The target is the NTF2-related export protein from Neoptera.

Target sequence: MPLNPHYEPMGQEFVKQYYVIFDNPATRALTATFFSHNDSFMTFEGEQVLGYYKIFEKVKSLPFQKVNRTLTNVDCQPTGDGGILMSVLGRLQCDDDPSLSFSQIFVLKPDTSPNAYYLSHDIFRLNIHDTE

Starting nanobody, numbered sequentially along its chain: QWQLVESGGGLVQAGGSLRLSCTASGFTGEINVMGWYRQTAGNEREWVALIFRLGMQWYADSVKGRFTISRDNAKNTVYLQMNSLKPEDTAVYYCTAIVTDEDDEETRYWGQGTPVTVSS

Predicted complex (target, then binder):
Amino acid sequence: MPLNPHYEPMGQEFVKQYYVIFDNPATRALTATFFSHNDSFMTFEGEQVLGYYKIFEKVKSLPFQKVNRTLTNVDCQPTGDGGILMSVLGRLQCDDDPSLSFSQIFVLKPDTSPNAYYLSHDIFRLNIHDTE
Amino acid sequence: QWQLVESGGGLVQAGGSLRLSCTASGFTGEINVMGWYRQTAGNEREWVALIFRLGMQWYADSVKGRFTISRDNAKNTVYLQMNSLKPEDTAVYYCTAIVTDEDDEETRYWGQGTPVTVSS
Repeated sequence: MPLNPHYEPMGQEFVKQYYVIFDNPATRALTATFFSHNDSFMTFEGEQVLGYYKIFEKVKSLPFQKVNRTLTNVDCQPTGDGGILMSVLGRLQCDDDPSLSFSQIFVLKPDTSPNAYYLSHDIFRLNIHDTE
Repeated sequence: QWQLVESGGGLVQAGGSLRLSCTASGFTGEINVMGWYRQTAGNEREWVALIFRLGMQWYADSVKGRFTISRDNAKNTVYLQMNSLKPEDTAVYYCTAIVTDEDDEETRYWGQGTPVTVSS
């Protein structure tokens, strides 16, 4: 597969729209629709969740409602299979909790239709570090 | 004022095709995402397909290979070509748009819906 020459604007657009959908509790569970049934991996704070069905249940089970989010950086790279890797650094505030720093990695892979994609990888971490 | 106007629904036999369209007008912001959801009686709206402004497309597994979404940004119109229709595709189909306003706030809008009936 040739490299996707539009990886930068497409990656930036995906990250923005992903968070628009995720951060609104009325639409959050719909982010599962970006994942494939069998070939997608989500790691959420160390818990690995495989495939659309379990990812949907994981996202539905999240206890917070409102998310306020600030993105610091979004780095995008094309992958050799025609996909897009996205690295996100930012802050989020769930409901009235303190604002926390986070990192997130997304990988989009081409799906079977022209210009169609699925989210093959999602790694989310709060940037909490052990003392010494 | 803003509008999302769907058309193209109707009655069709299984194996047939329909093309839905939805035209957005009256929005002052950028229409970043357009797409289609569908709803059967007594159930929540279910996602069908979405298309981003730059052309990336997303399909529900139940419609992959049968439905094709497309978008004409100059006309603010989204289309859903539905081929090889099955009775389980029977639903009211809703156009949706996500619009970013001048204050960088995103709002999701819904059309009134267009019914599709697929008979066996």

All structures and outcomes here are computed predictions, and none has been measured in a lab.

What happens when the binder takes F52H and L54I together in its CDR2 loop? The modelled interaction gets much weaker than in the starting design, which remains the incumbent. The binder's Phe52 rests against Glu13, Phe14 and Gln17 on a target helix, while its Leu54 meets target Pro9 and Glu13. The variant has no reliable placement, so its contacts are unknown. Histidine's polarity or isoleucine's different branching could be responsible.

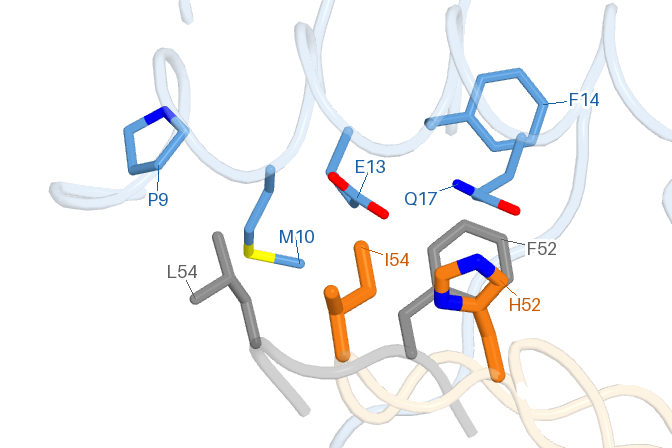
F52H and L54I near target Pro9, Glu13, Phe14 and Gln17, with old side chains gray, new ones orange and target residues blue. Each close-up shows one of several predicted models, with close polar atoms joined by dashes; the text goes by what most predictions agree on, which may be fewer bonds.

How does M56H in CDR2 fare alongside E106D in CDR3? This pair also greatly weakens the modelled interaction. Binder Met56 nestles among target Met10, Phe14 and Tyr117, and binder Glu106 forms a salt bridge with target Lys16. Histidine brings polarity to a greasy patch and aspartate shortens the acid's reach, but with no trustworthy structure, neither explanation can be singled out.

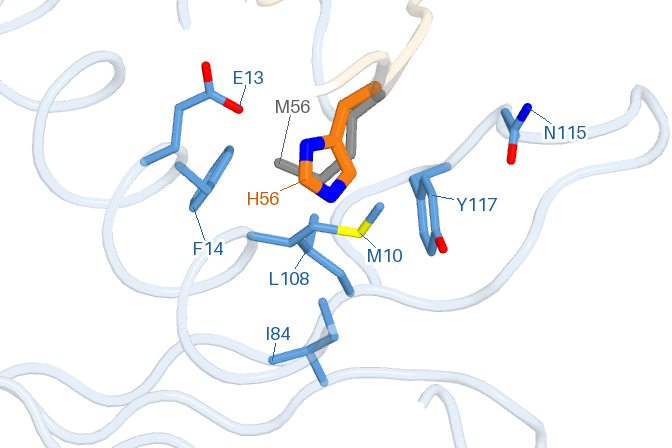
M56H laid onto the earlier design's pose, beside target Met10, Phe14 and Tyr117.

What if F52H is paired with W58L, also in CDR2? The modelled interaction is far weaker, and the binder's position becomes uncertain. In the incumbent, Trp58 spreads its double ring across target Phe14, Phe34, Leu108, Tyr117 and Tyr118. Leucine is hydrophobic too, but probably cannot cover that area, although the histidine may share the blame.

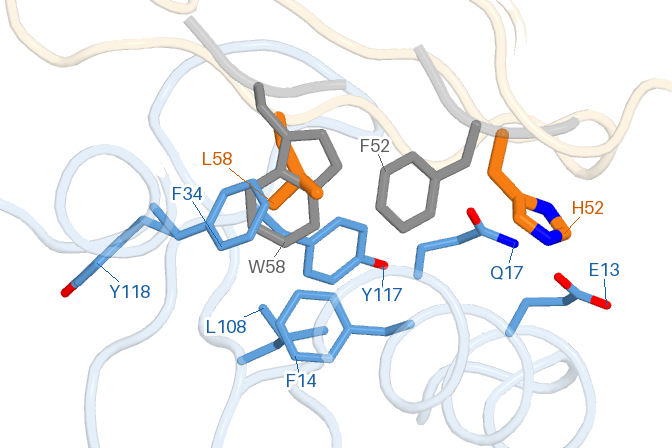
W58L and F52H with target Glu13, Phe14, Phe34 and Tyr117.

What do F52N and W58V do at those same positions? The modelled interaction again weakens sharply, leaving no dependable complex. Asparagine puts a polar amide where the binder meets the target helix, and valine offers little bulk to the target's aromatic cluster. Either could undo the fit.

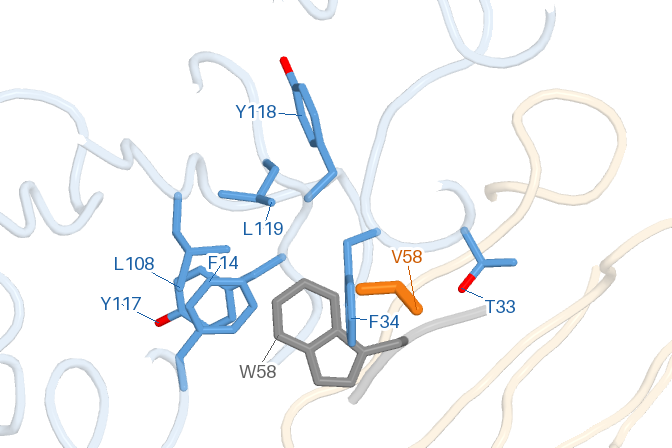
W58V among target Phe14, Phe34, Leu108 and Tyr118.

What does M56F do by itself? It makes the modelled interaction much weaker, with no clear docking arrangement. Phenylalanine is nonpolar like methionine, so hydrophobicity alone appears not to be enough beside target Met10, Phe14 and Tyr117. The likely lesson is shape: methionine's slim, flexible chain can bend into a space that a rigid ring cannot.

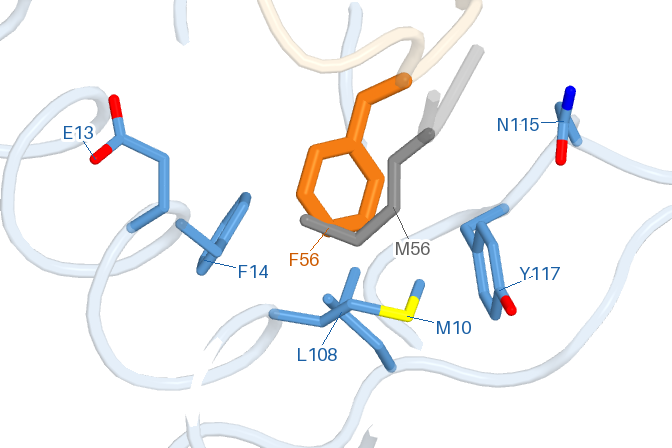
M56F next to target Met10, Phe14 and Tyr117.

Where do Q57L in CDR2 and E106R in CDR3 lead? To a far weaker modelled interaction, whose geometry is unresolved. The binder's Gln57 makes backbone hydrogen bonds with target Asn115 and Tyr117. Leucine could in principle keep these, though it may suit the polar surroundings less well. Arginine, meanwhile, would put a positive charge near target Lys16. This step cannot separate the two effects.

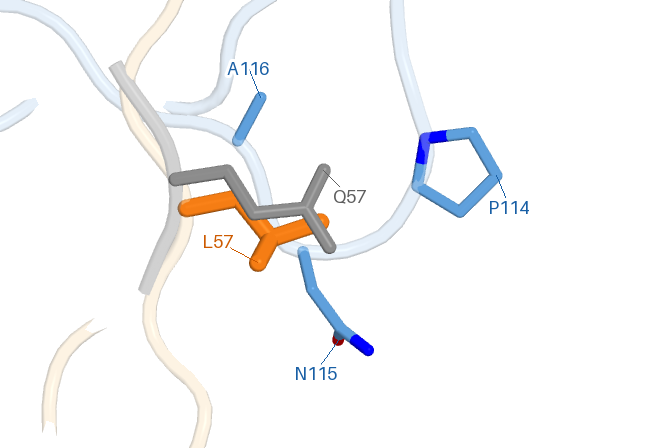
Q57L beside target Pro114, Asn115 and Ala116.

What does E106V do alone? The modelled interaction gets much stronger, and this variant becomes the incumbent. The binder's Glu106 pairs with target Lys16 and touches Val20. Valine gives up the salt bridge, stays against Val20 and adds a backbone hydrogen bond to target Asn24, while elsewhere binder Asp61 stops leaning on target His37. A compact nonpolar side chain seems to suit this spot better than a charged one, so a salt bridge is not always worth keeping.

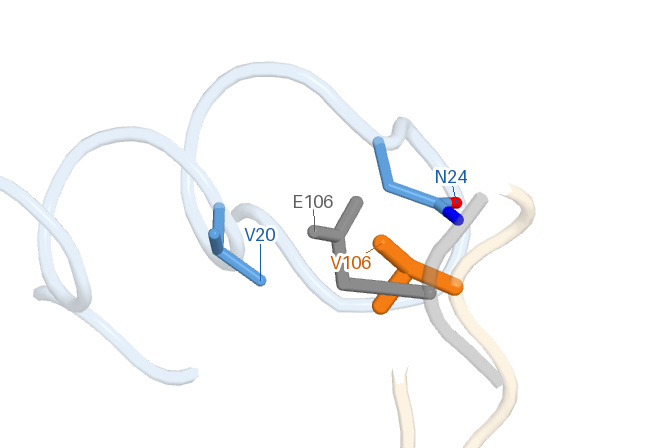
E106V with target Val20 and Asn24, the old binder laid onto the new pose.

With Val106 in place, what comes of N32F in CDR1 plus M56P? A large weakening of the modelled interaction, and no credible placement. The incumbent's Asn32 hydrogen bonds to target Gln17, which a phenylalanine side chain cannot do. Proline lacks methionine's reach toward target Met10, Phe14 and Tyr117, and it also constrains the backbone. Both swaps are plausible culprits.

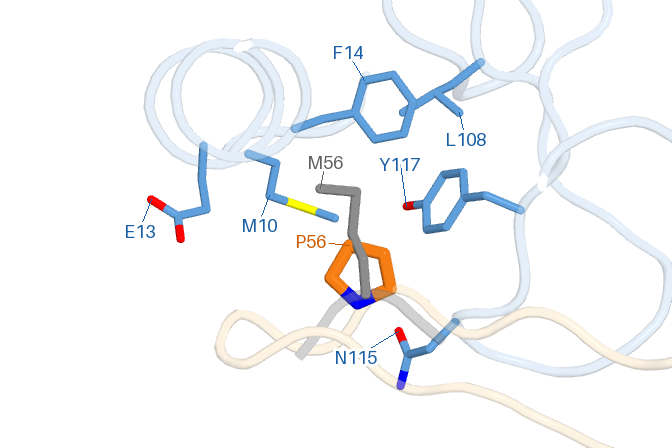
M56P near target Met10, Phe14 and Tyr117.

How about the neighbouring swaps Q57F and W58I? Together they leave the modelled interaction much weaker. This binder segment pairs its backbone with target Asn115 and Tyr117 and holds the tryptophan against target Phe14 and Phe34. The new contacts cannot be read with confidence, but a ring at position 57 apparently does not make up for removing one at 58.

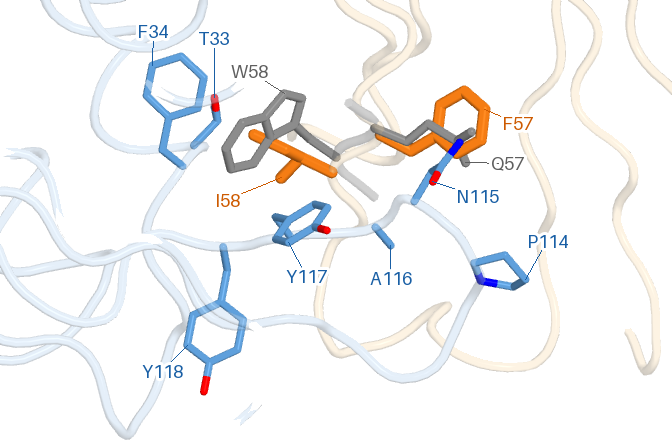
Q57F and W58I with target Phe34, Asn115, Ala116 and Tyr117.

What is the effect of R53E with Q57T, both in CDR2? The modelled interaction strengthens greatly, and both swaps join the incumbent. Binder Thr57 keeps glutamine's backbone pairing and adds hydrogen bonds to the backbone of target Asn115 and Ala116, something its short hydroxyl side chain is well suited to do. Binder Val106 also settles against target Asn24. Binder Glu53 retains arginine's backbone bond to target Glu13 but brings two negative charges close together. Threonine offers a plausible explanation, but neither swap is tested alone, so the gain belongs to the pair.

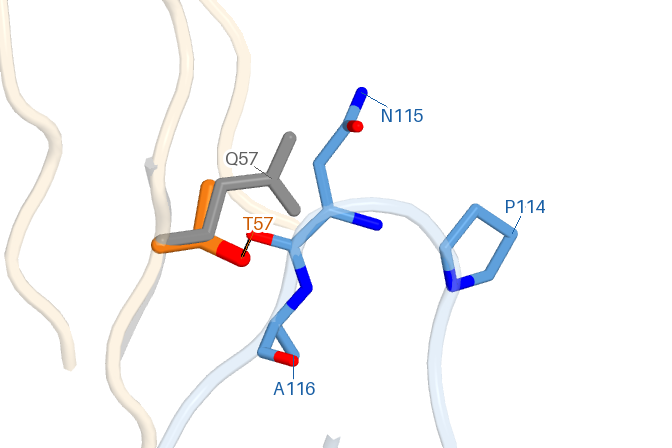
Q57T alongside target Pro114, Asn115 and Ala116.

What follows from the single swap W58S? The modelled interaction becomes far weaker, and the binder finds no convincing seat. Small, polar serine replaces the ring system that spans target Phe14, Phe34, Leu108, Tyr117 and Tyr118. This time the loss belongs to position 58 alone, supporting the idea that broad hydrophobic coverage matters there.

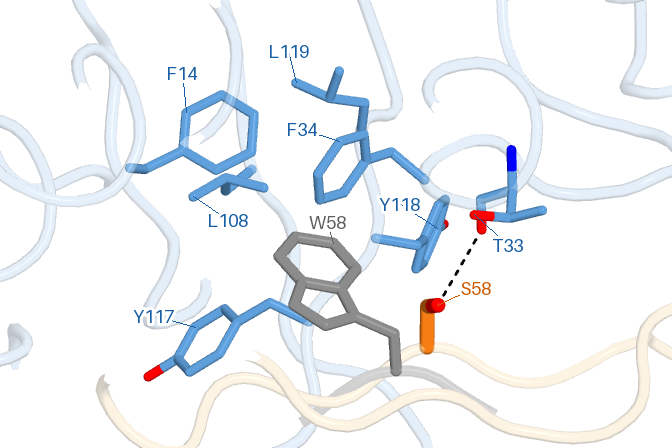
W58S amid target Phe14, Phe34, Leu108, Tyr117 and Tyr118.

How do F52Y and M56I compare with the incumbent? They give a much weaker modelled interaction, too uncertain to map. The incumbent's Phe52 touches target Phe34 as well as Glu13, Phe14 and Gln17, and tyrosine's added hydroxyl may be hard to accommodate there. Isoleucine branches close to the backbone and may not follow methionine's path between target Met10, Phe14 and Tyr117. Swaps that look conservative can still be costly.

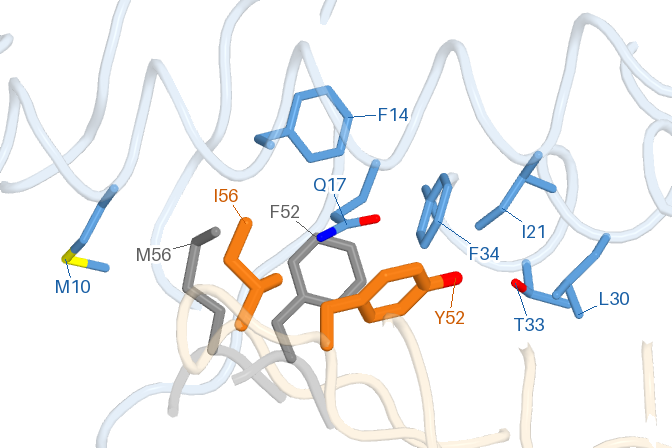
F52Y and M56I laid onto the earlier design's pose, with target Met10, Phe14, Gln17 and Phe34.

How does the binder respond to M56W? Its modelled interaction gets far weaker, and no believable complex emerges. Tryptophan's broad, stiff rings probably cannot enter the space that binder Met56 fills between target Met10, Phe14 and Tyr117. As with phenylalanine, extra bulk seems a poor substitute for a flexible fit.

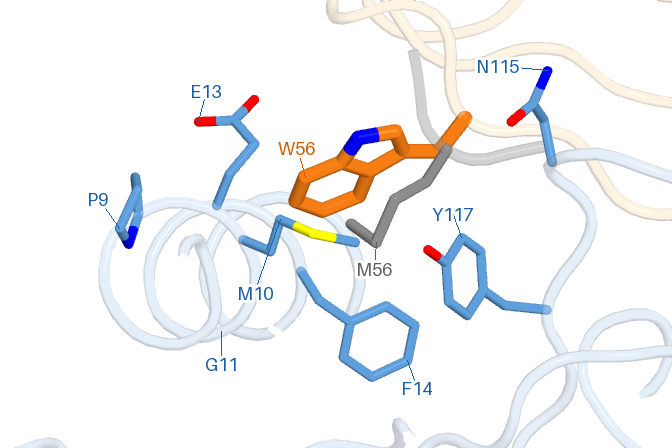
M56W beside target Pro9, Met10, Phe14 and Tyr117.

What if CDR3 receives I98H and T100Y? The modelled interaction weakens by a wide margin. Binder Ile98 lies against target Ile21 and Thr27, whereas histidine only grazes Ile21 and Leu30. Binder Tyr100 presses on target Lys16 and Val20, where threonine merely brushes Val20. Elsewhere, binder Val33 gains contact with target Gln17 and binder Glu105 pairs with target Lys66, but the binder loses Glu30's salt bridge to Lys16 and Asn32's hydrogen bond to Gln17. Poorer nonpolar packing and the disturbed CDR1 contacts may outweigh the additions.

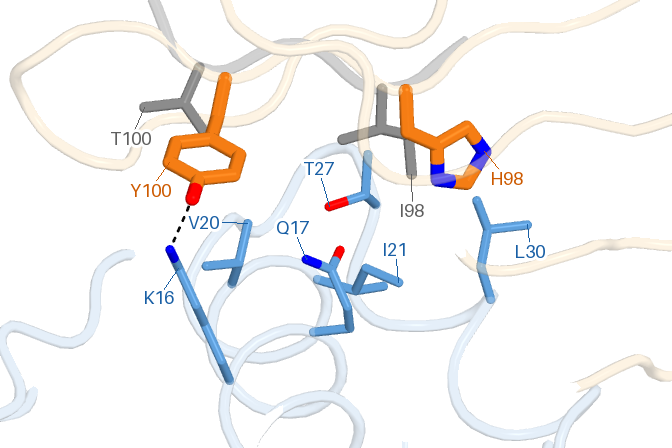
I98H and T100Y with target Lys16, Val20, Ile21, Thr27 and Leu30.

What results from F52L in CDR2 together with R108Q in CDR3? The modelled interaction gets stronger, and the pair is carried into the incumbent. Binder Leu52 stays against target Glu13 and Gln17 but gives up phenylalanine's contacts with Phe14 and Phe34. Binder Arg108 leans on target Leu30, whereas glutamine just skims Thr27. Those lost contacts do not explain a gain, but binder Trp58 adds a hydrogen bond to the backbone of target Phe34. A smaller, still nonpolar neighbour may let the tryptophan settle better, though either swap could be responsible.

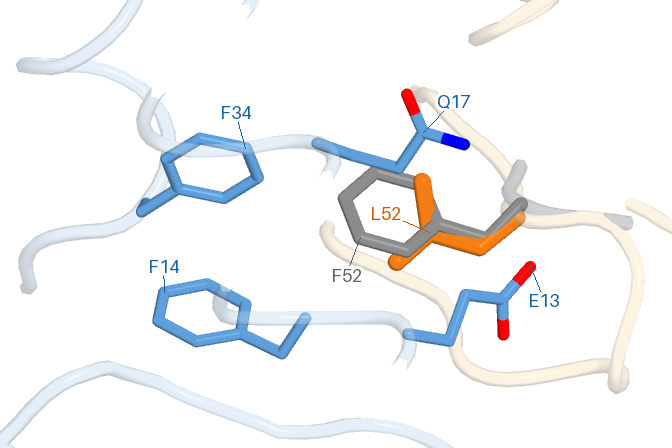
F52L near target Glu13, Phe14, Gln17 and Phe34.

What happens with L54R in CDR2? The modelled interaction is essentially unchanged, so the incumbent keeps Leu54. Arginine, like leucine, rests on target Pro9 and Glu13 and makes a backbone hydrogen bond to Glu13. The nonpolar stretch of its side chain may stand in for leucine, and no salt bridge appears despite the nearby acid.

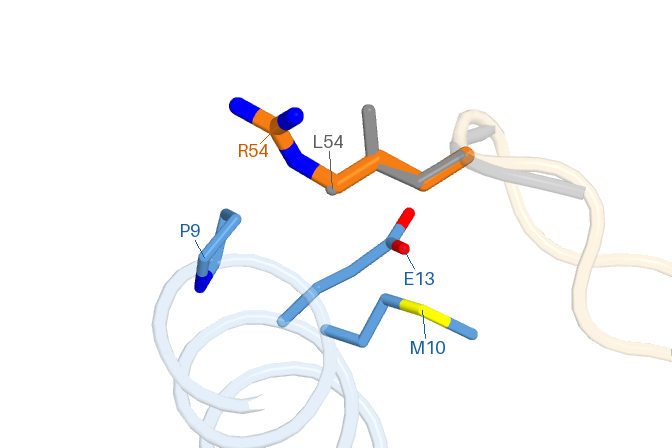
L54R with target Pro9, Met10 and Glu13.

The best design overall carries F52L, R53E, Q57T, E106V and R108Q. Its modelled interaction is far stronger than the starting design's, and its interface is predicted with confidence.

Final sequence: QWQLVESGGGLVQAGGSLRLSCTASGFTGEINVMGWYRQTAGNEREWVALILELGMTWYADSVKGRFTISRDNAKNTVYLQMNSLKPEDTAVYYCTAIVTDEDDEVTQYWGQGTPVTVSS

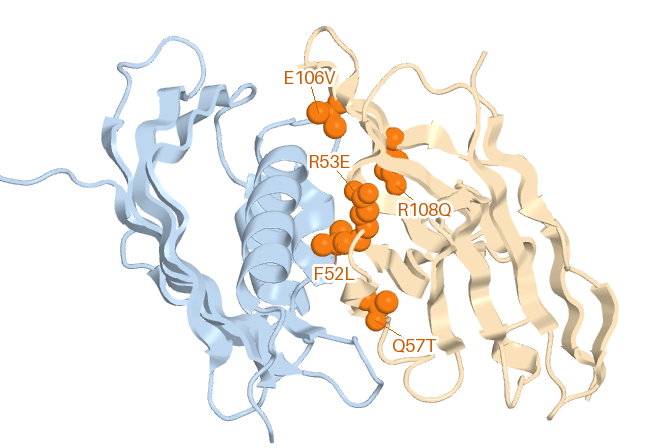
The whole final complex, with the target pale blue, the binder pale orange and the side chains that differ from the start as orange spheres.

Against this target, the predictions favor an interface built around the binder's CDR2. Position 58 prefers a broad tryptophan over target Phe14, Phe34, Leu108 and Tyr117, and position 56 a slim, flexible methionine among target Met10, Phe14 and Tyr117. Between them, threonine at 57 hydrogen bonds to the target's backbone, while leucine at 52 offers modest nonpolar bulk, although each is tested only with a partner swap. Position 54 accepts leucine or arginine.

Outside CDR2, the predictions favor a compact nonpolar residue at binder position 106 against target Val20, and probably a nonpolar one at 98 against Ile21, with binder Glu30 and Asn32 keeping their polar links to target Lys16 and Gln17. They argue against smaller side chains at 58, rings or branching at 56 and charge at 106, and more tentatively against polar groups at 52 or 98 and bulky nonpolar residues at 57.